# Variants of a minibinder against a Photorhabdus plasmid stabilization system protein

The starting design was a 63-residue minibinder that laid three helices and a short strand against a plasmid stabilization system protein from Photorhabdus.

Target sequence: MIYKVQVAETAYQTLSIIEDYKVYTMGLEAAQNLVDDLLIESSRLIGENPLAYGYSSMLLDKGIQFHQWFSKDRQFRAIYDVVGGEIQILAYASTNQDLITLLYQLLIIH

Starting design: MKLRELLEKSKGKISEETRKRFQSIGEEITKTSGFEIVVLPFGPYGDKYSRRFLEIMVDAFDN

This is the structural model for those sequences.
Amino acid sequence: MIYKVQVAETAYQTLSIIEDYKVYTMGLEAAQNLVDDLLIESSRLIGENPLAYGYSSMLLDKGIQFHQWFSKDRQFRAIYDVVGGEIQILAYASTNQDLITLLYQLLIIH
Amino acid sequence: MKLRELLEKSKGKISEETRKRFQSIGEEITKTSGFEIVVLPFGPYGDKYSRRFLEIMVDAFDN
């Protein structure tokens, strides 16, 4: 019941990456609202029941047990881990985004 | 360039204004929910969860 949801630096870096892409199609205010809502929705739902969402099958094939939460419209996902009593949100991505592309985006400094 | 090399050279950051916005959201959710949401700050020693995540992903994709 009482969980602490840690939003890691990589997670809000990826939120910012999504926001930046969406500005070109939606404008600044709508893009900001989109990622703000994504943070609100994911953190509340994951925090309420962190074991309700399954593992990423792609990462599981590589021996990695990270959970994957999908947004209601299934356009976005959050990658998170549960270690003891801690919930660690590690990254956000669009549902169809290649994770290796996401990794390169995180590692290359702007 | 290998992902391992990129990881050792990487120092990704977002603007302080953007991080503060996300922190404010986390604080508001904490006030209105039965659990705590913590948007981790930039620290002089880094965020160990982000470091662990990046190490795991690099090892998985750079094999």

Every structure and every effect on binding described here was computed, not measured.

Binder helix 1 rested L3, L6 and L7 on target L103, Y104 and L107. In helix 2, F22 and I25 covered a hydrophobic patch around target L39, while R21 formed salt bridges with target E19 and D36. Binder residues 36 to 40 paired through their backbone with the target strand carrying Y3, V5 and V7. Helix 3 placed F53 against target T10, F66, L90 and A91, and its M57 and F61 against target L59 and L103.

Each trial made substitutions in the running best binder and was compared with it.

## 1. F35M+L54Y

F35M+L54Y made the modelled interaction stronger and was carried forward. In a binder loop, M35 kept the phenylalanine's contacts with target R44, G47 and E48 but gave up Y3, V5 and S43. In helix 3, Y54 added target L103 to the leucine's partners. A flexible loop side chain or a broader helix side chain may have fitted better; their effects were not separated.

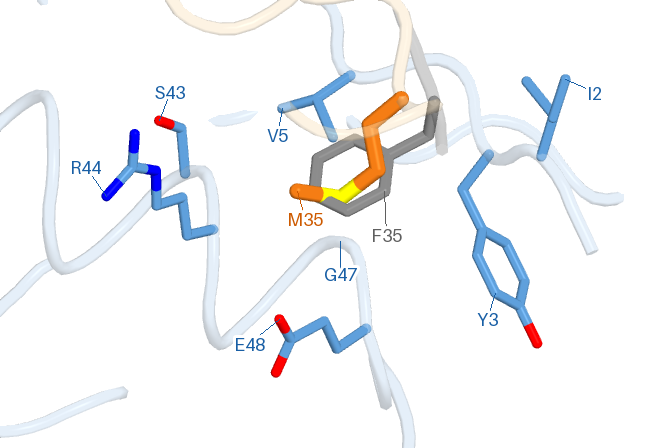
F35M near target R44, G47 and E48, with the old side chain gray, the new one orange and target residues blue. These views use one predicted model apiece and draw its polar contacts as dashes; the text follows the consensus of the predictions, so the two can differ.

## 2. M35Q+F61V

With M35Q+F61V, the modelled interaction became weaker. Polar Q35 left target R44, G47 and E48. Binder F61 had spanned target M58, L59, K62 and I100, whereas valine reached only I100. Reduced nonpolar contact at either site could explain the decline.

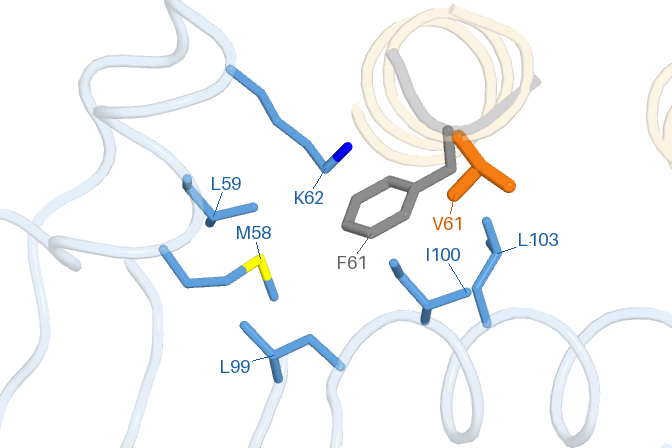
F61V beside target M58, L59, K62 and I100.

## 3. L6K+E36G

L6K+E36G weakened the modelled interaction. In binder helix 1, K6 retained target L107 but lost Y104 and I108. Binder G36 lost the backbone hydrogen bonds to target Y3 and V5. Lysine probably suited the hydrophobic patch poorly, and flexible glycine may have frayed the strand.

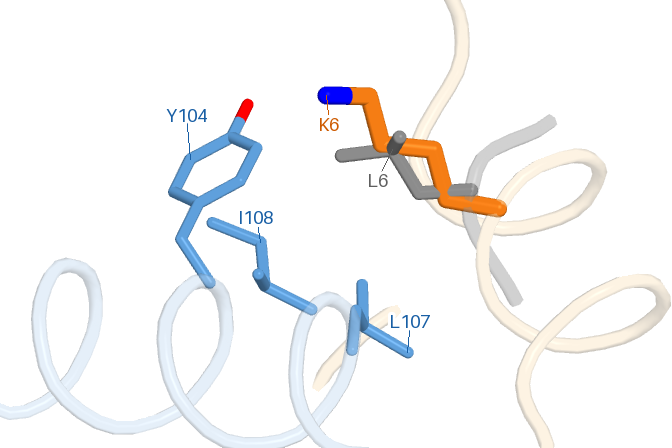
L6K beside target Y104, L107 and I108.

## 4. R21S+D47I

The modelled interaction was far weaker after R21S+D47I. The binder could not be placed reliably, so its new contacts were unknown. Previously, its R21 had paired with target E19 and D36, and loop residue D47 had hydrogen-bonded to the backbone of target E9. Serine lacks the charge for the first role, and isoleucine the polar group for the second.

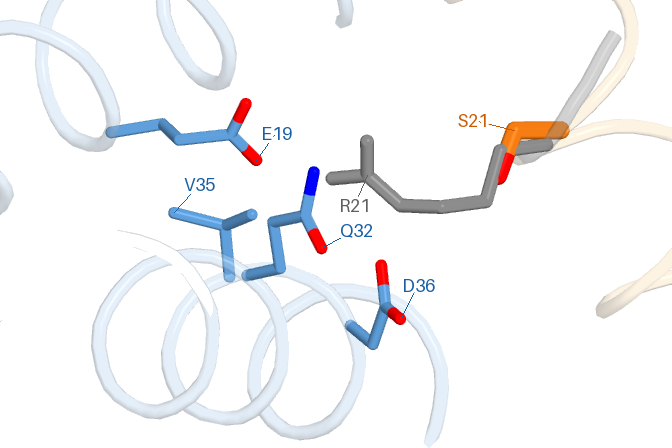
R21S, laid onto the earlier design's pose, near target E19, Q32 and D36.

## 5. L7R+I29R+F61W

L7R+I29R+F61W gave a weaker modelled interaction. Binder R7 still touched target L107. In helix 2, R29 kept target I40 but brought a positive charge near target R44, a plausible source of repulsion. The bulkier binder W61 lost target M58, which may also have contributed.

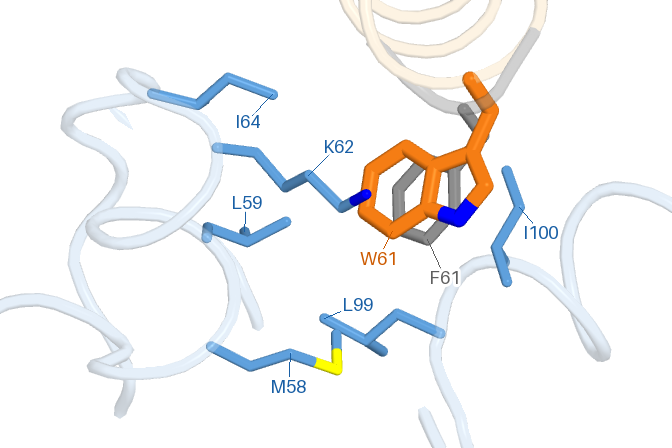
F61W among target M58, L59, K62 and I100.

## 6. G34D+E36N

Introducing G34D+E36N left the modelled interaction weaker. Binder G34 had only grazed the target's N-terminus, and aspartate found no lasting partner. Binder N36 lost the strand pairing with target Y3 and V5. Glycine permits unusual backbone angles, so replacing it may have distorted the loop leading into the strand.

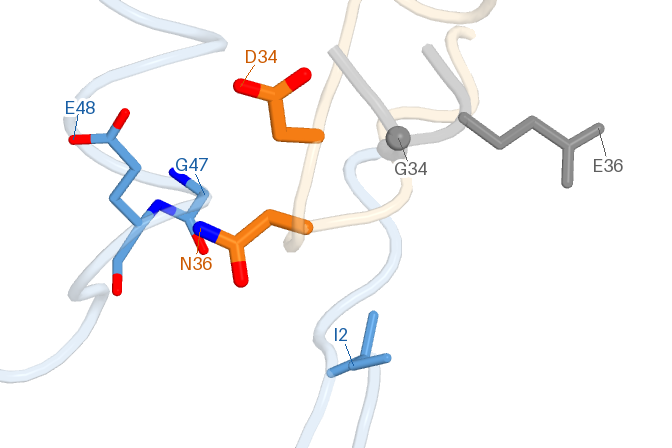
G34D and E36N near target I2, G47 and E48, with the old binder laid onto the new pose.

## 7. I29L+E36N

I29L+E36N left the modelled interaction about the same and was not retained. Binder L29 lay against target I40, as isoleucine had. This time binder N36 kept its contact with target K4 and the backbone bond to V5. That pointed to G34D as the likelier liability in trial 6, although I29L could have offset a cost here.

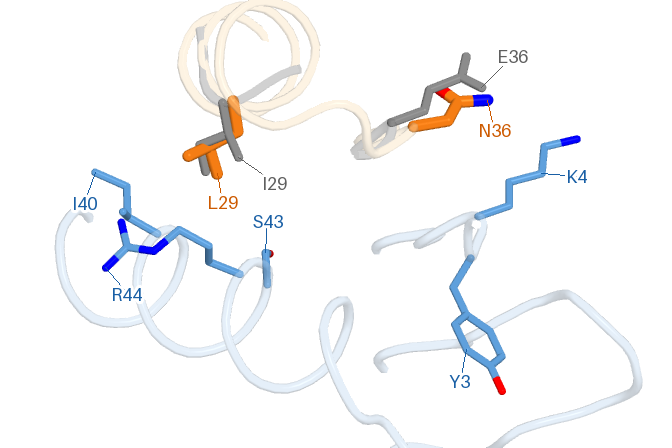
I29L and E36N with target Y3, K4, I40 and R44.

## 8. I29L+F42P+Y49V

The modelled interaction grew stronger with I29L+F42P+Y49V, and all three entered the running best. Binder L29 stayed on target I40. Loop residue P42 only brushed target E9 and Y12, where phenylalanine had rested. In helix 3, V49 kept target Q88 and gained A8, but lost Q6 and a hydrogen bond to E86. The contacts did not readily explain the gain; proline may have stiffened the loop.

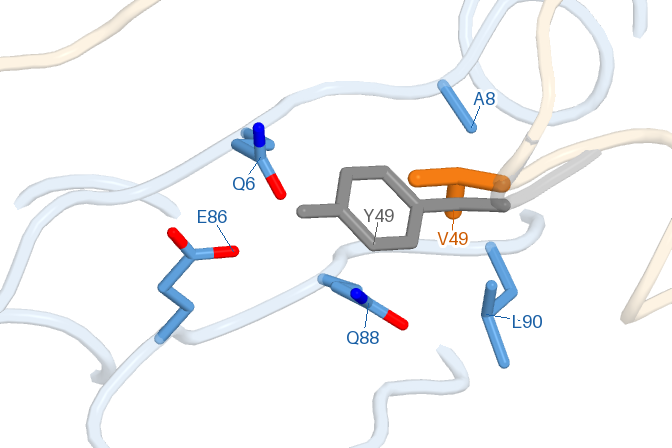
Y49V near target Q6, A8, E86 and Q88.

## 9. T18K+V39I+Y54I

T18K+V39I+Y54I made little difference to the modelled interaction and was set aside. In helix 2, K18 gained salt bridges to target E19 and D20, while strand residue I39 additionally reached target L39. Binder I54 kept target T10 but lost L106 and L107. Gains and losses may have cancelled.

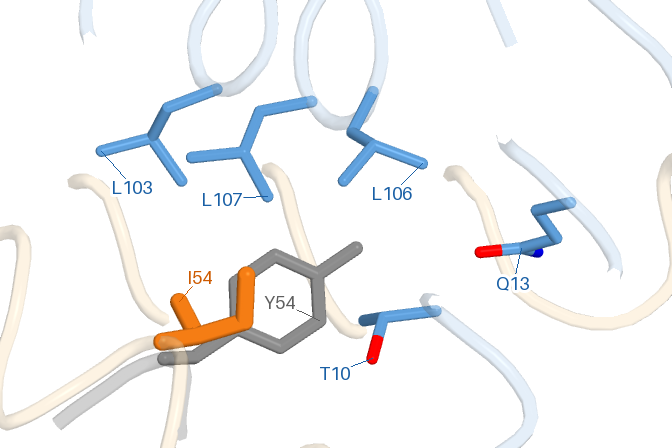
Y54I beside target T10, L106 and L107.

## 10. D47P+F53Y

D47P+F53Y made the modelled interaction much weaker. Binder P47 lost the hydrogen bond to the backbone of target E9. Binder F53 had contacted target T10, F66 and L90, but tyrosine kept only F66. Its hydroxyl may have been unwelcome in this largely nonpolar site, or proline may have disturbed the approach to helix 3.

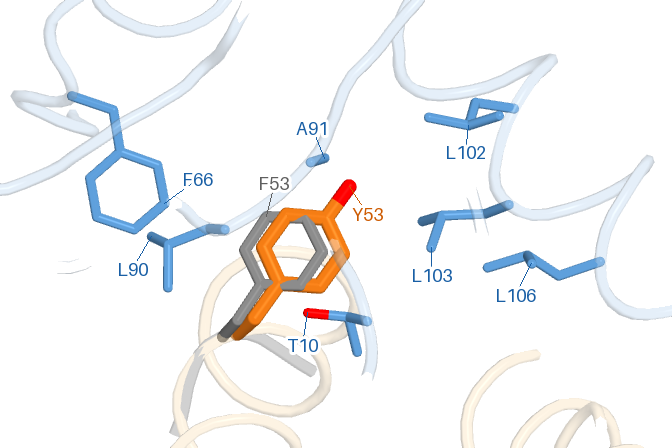
F53Y among target T10, F66, L90 and A91.

## 11. S10M+I37M+R52L

A weaker modelled interaction followed S10M+I37M+R52L. Binder M10 remained on target L107, and strand residue M37 traded target V5 for V7 and L39. In helix 3, L52 could not replace arginine's salt bridge with target D81. That loss was a plausible cause, though the altered strand packing may have mattered too.

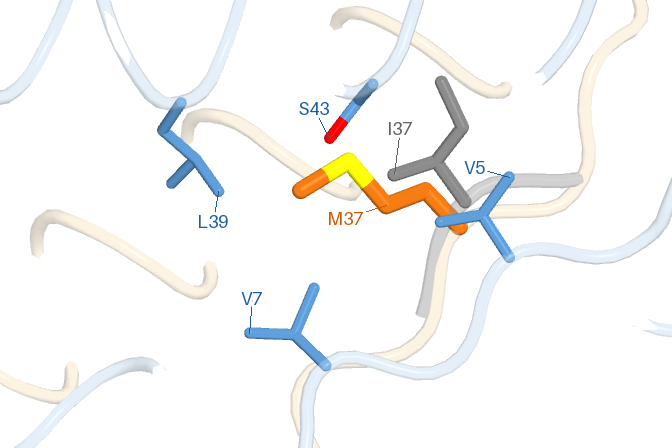
I37M near target V5, V7, L39 and S43.

## 12. I14W+R21Q+A60W

With I14W+R21Q+A60W, the modelled interaction weakened. Binder W14 lost target Y12 and S16, and neutral Q21 lost the salt bridges to target E19 and D36. Binder W60 reached further than alanine, to target M58, L59, L99 and I100, but the binder shifted and helix 1 lost contacts. The added bulk may have come at the expense of overall fit.

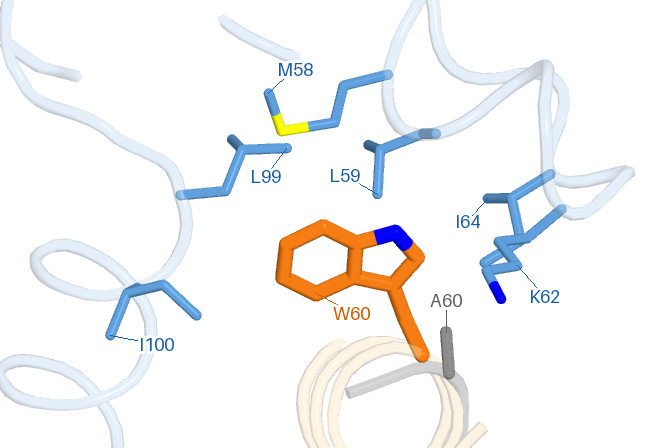
A60W among target M58, L59, K62 and I64.

## 13. L7G+E36L+D47A

The modelled interaction was essentially unchanged by L7G+E36L+D47A, so the running best stood. Binder G7 scarcely reached target L107, and A47 lost the hydrogen bond to target E9. Binder L36 preserved the backbone pairing with target V5. Neither the L7 nor the D47 side chain therefore seemed essential, although new contacts between binder Y45 and target Q6 may have compensated.

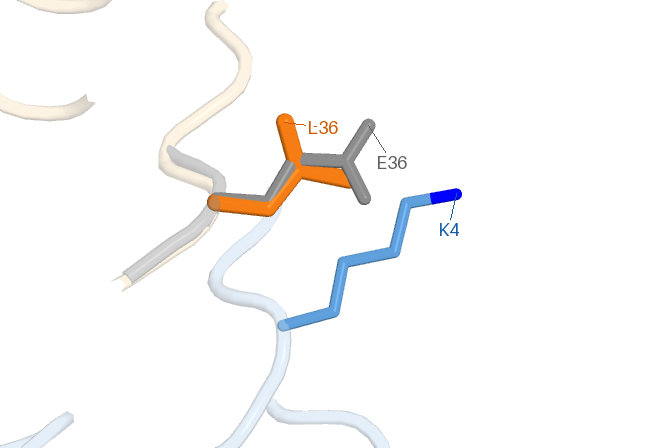
E36L beside target K4.

## 14. E36R+I56R+M57Q

E36R+I56R+M57Q sharply weakened the modelled interaction. Binder R36 maintained strand pairing but sat near the like charge of target K4. In helix 3, R56 exchanged target I64 for a salt bridge with D81, and Q57 left target L59 and L103 for L107. Helix 1 also lost contacts. Polar side chains probably suited the hydrophobic face of helix 3 poorly.

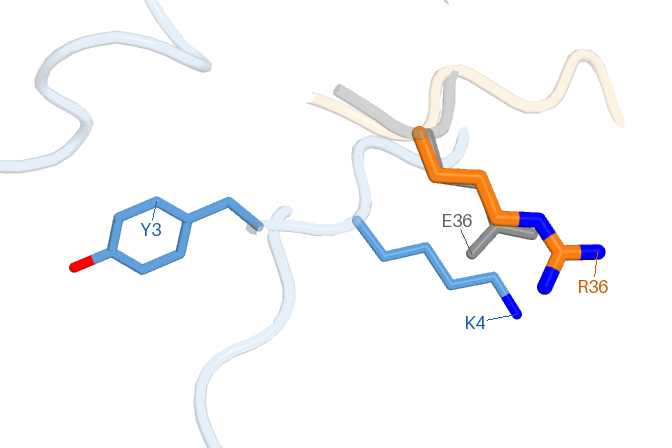
E36R beside target Y3 and K4.

## 15. L6D+R21S+F61V

After L6D+R21S+F61V, the modelled interaction was weaker. Binder D6 disengaged from target Y104, L107 and I108, S21 formed no salt bridges, and V61 held only target L103. Any of these losses could have contributed. The decline was milder than in trial 4, suggesting that R21S alone had not accounted for that result.

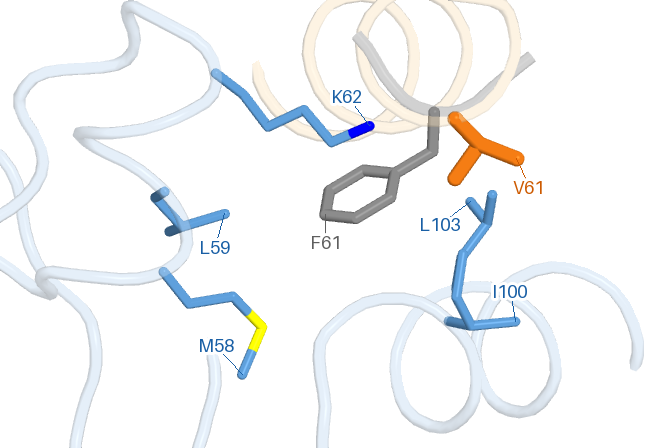
F61V near target M58, L59, I100 and L103.

## 16. M35I+Y54L

M35I+Y54L kept the modelled interaction at about the same strength and was not carried forward. Binder I35 met target R44, G47 and E48, as methionine had. Binder L54 matched tyrosine's contacts with target T10, L106 and L107. Both sites appeared to accept more than one hydrophobic shape.

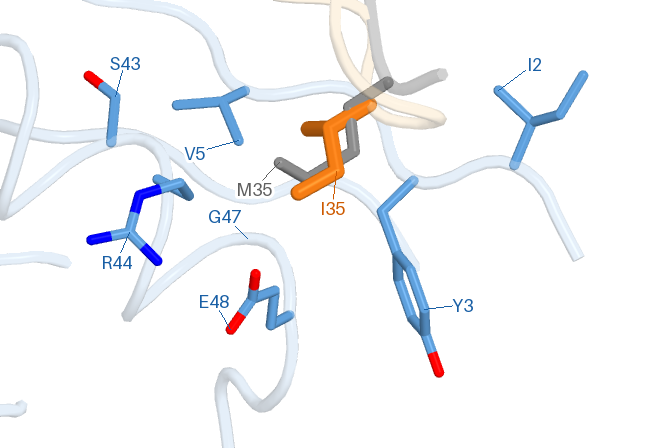
M35I near target R44, G47 and E48.

## 17. L7H+I37M+F53S

The modelled interaction became far weaker with L7H+I37M+F53S. Binder H7 moved from target L107 to I108 and H110, while binder M37 kept target V5 and S43. In helix 3, S53 lost target T10 and F66, and the binder changed position. Replacing a large ring with a small polar group was the likeliest cause, though it was not tested alone.

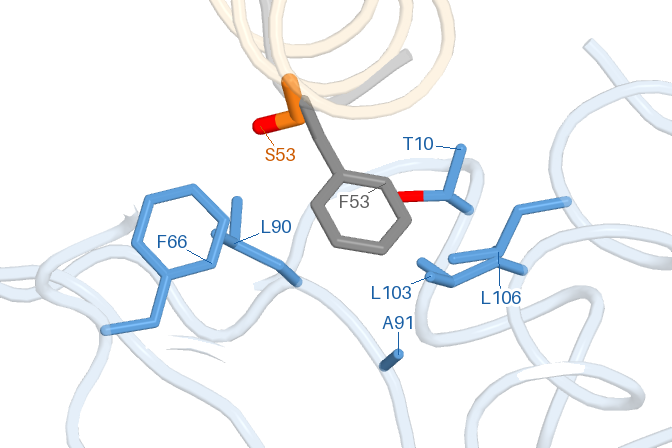
F53S among target T10, F66 and L90.

## 18. K13Q+L29R+F61L

K13Q+L29R+F61L produced a weaker modelled interaction. Binder loop residue Q13 lost a backbone hydrogen bond to target H110, and R29 again approached target R44. Binder L61 kept target I100 and L103 but not M58, L59 or K62. Charge repulsion and reduced coverage were both consistent with earlier trials.

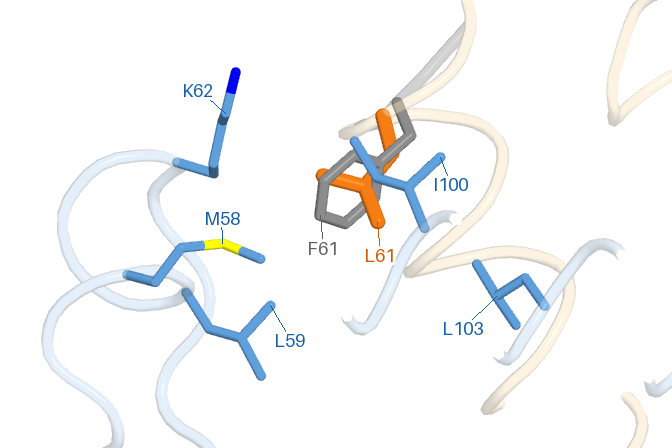
F61L beside target M58, L59, I100 and L103.

## 19. G12L+R19F+Y54L

G12L+R19F+Y54L strengthened the modelled interaction and became the running best. Binder loop residue L12 settled against target E9, which glycine had only skimmed. In helix 2, F19 replaced arginine against target Y12, and L54 in helix 3 kept tyrosine's partners. Since Y54L had belonged to a neutral pair in trial 16, the added loop contact or the aromatic pairing seemed the likelier source of the gain.

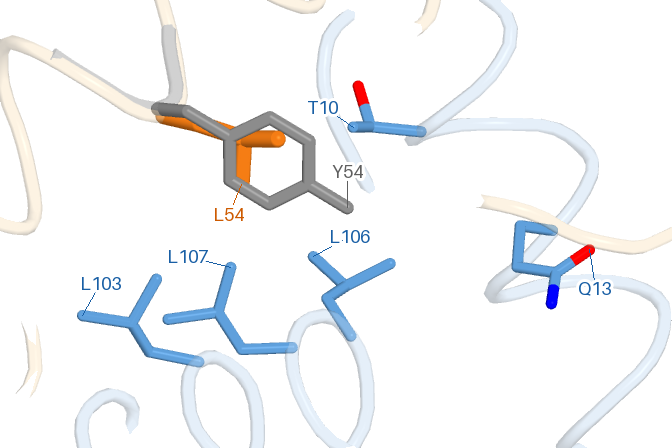
Y54L beside target T10, L106 and L107.

## The best design and what the target wants

The trial 19 variant was the best overall, with a far stronger modelled interaction than the start and a confidently predicted interface. It carried G12L+R19F+I29L+F35M+F42P+Y49V, position 54 having returned to leucine.

Final design: MKLRELLEKSKLKISEETFKRFQSIGEELTKTSGMEIVVLPPGPYGDKVSRRFLEIMVDAFDN

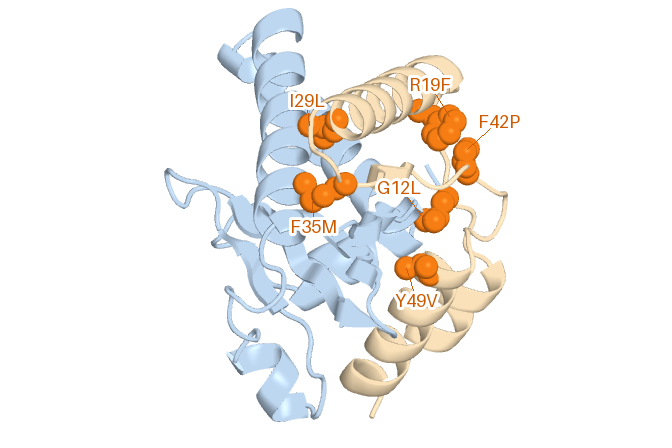
The final complex, with the target pale blue, the binder pale orange and side chains that differ from the start as orange spheres.

The predictions favored a hydrophobic face on binder helix 3, with phenylalanine at 53 and 61 and nonpolar residues at 54, 56 and 57, supported by L6 against target Y104 and L107. They also favored arginine at binder 21 and 52, opposite the target's acidic residues, and a strand at 36 to 40 that kept its backbone pairing. At binder 36, that pairing seemed to matter more than side-chain identity. Binder F22, I25 and S50 lay in the interface but were never varied.

Around this core, the better-ranked binders had leucine at 12 and 29, phenylalanine at 19, methionine at 35, proline at 42 and valine at 49. Because substitutions always came in groups, each preference remained an inference.

The predictions disfavored variants that put charged or polar side chains at binder 6, 56 or 57, replaced either phenylalanine of helix 3, or placed arginine at 29 near target R44. The same held for those that removed the salt-bridging arginines, replaced binder G34 with aspartate, or put isoleucine or proline at 47.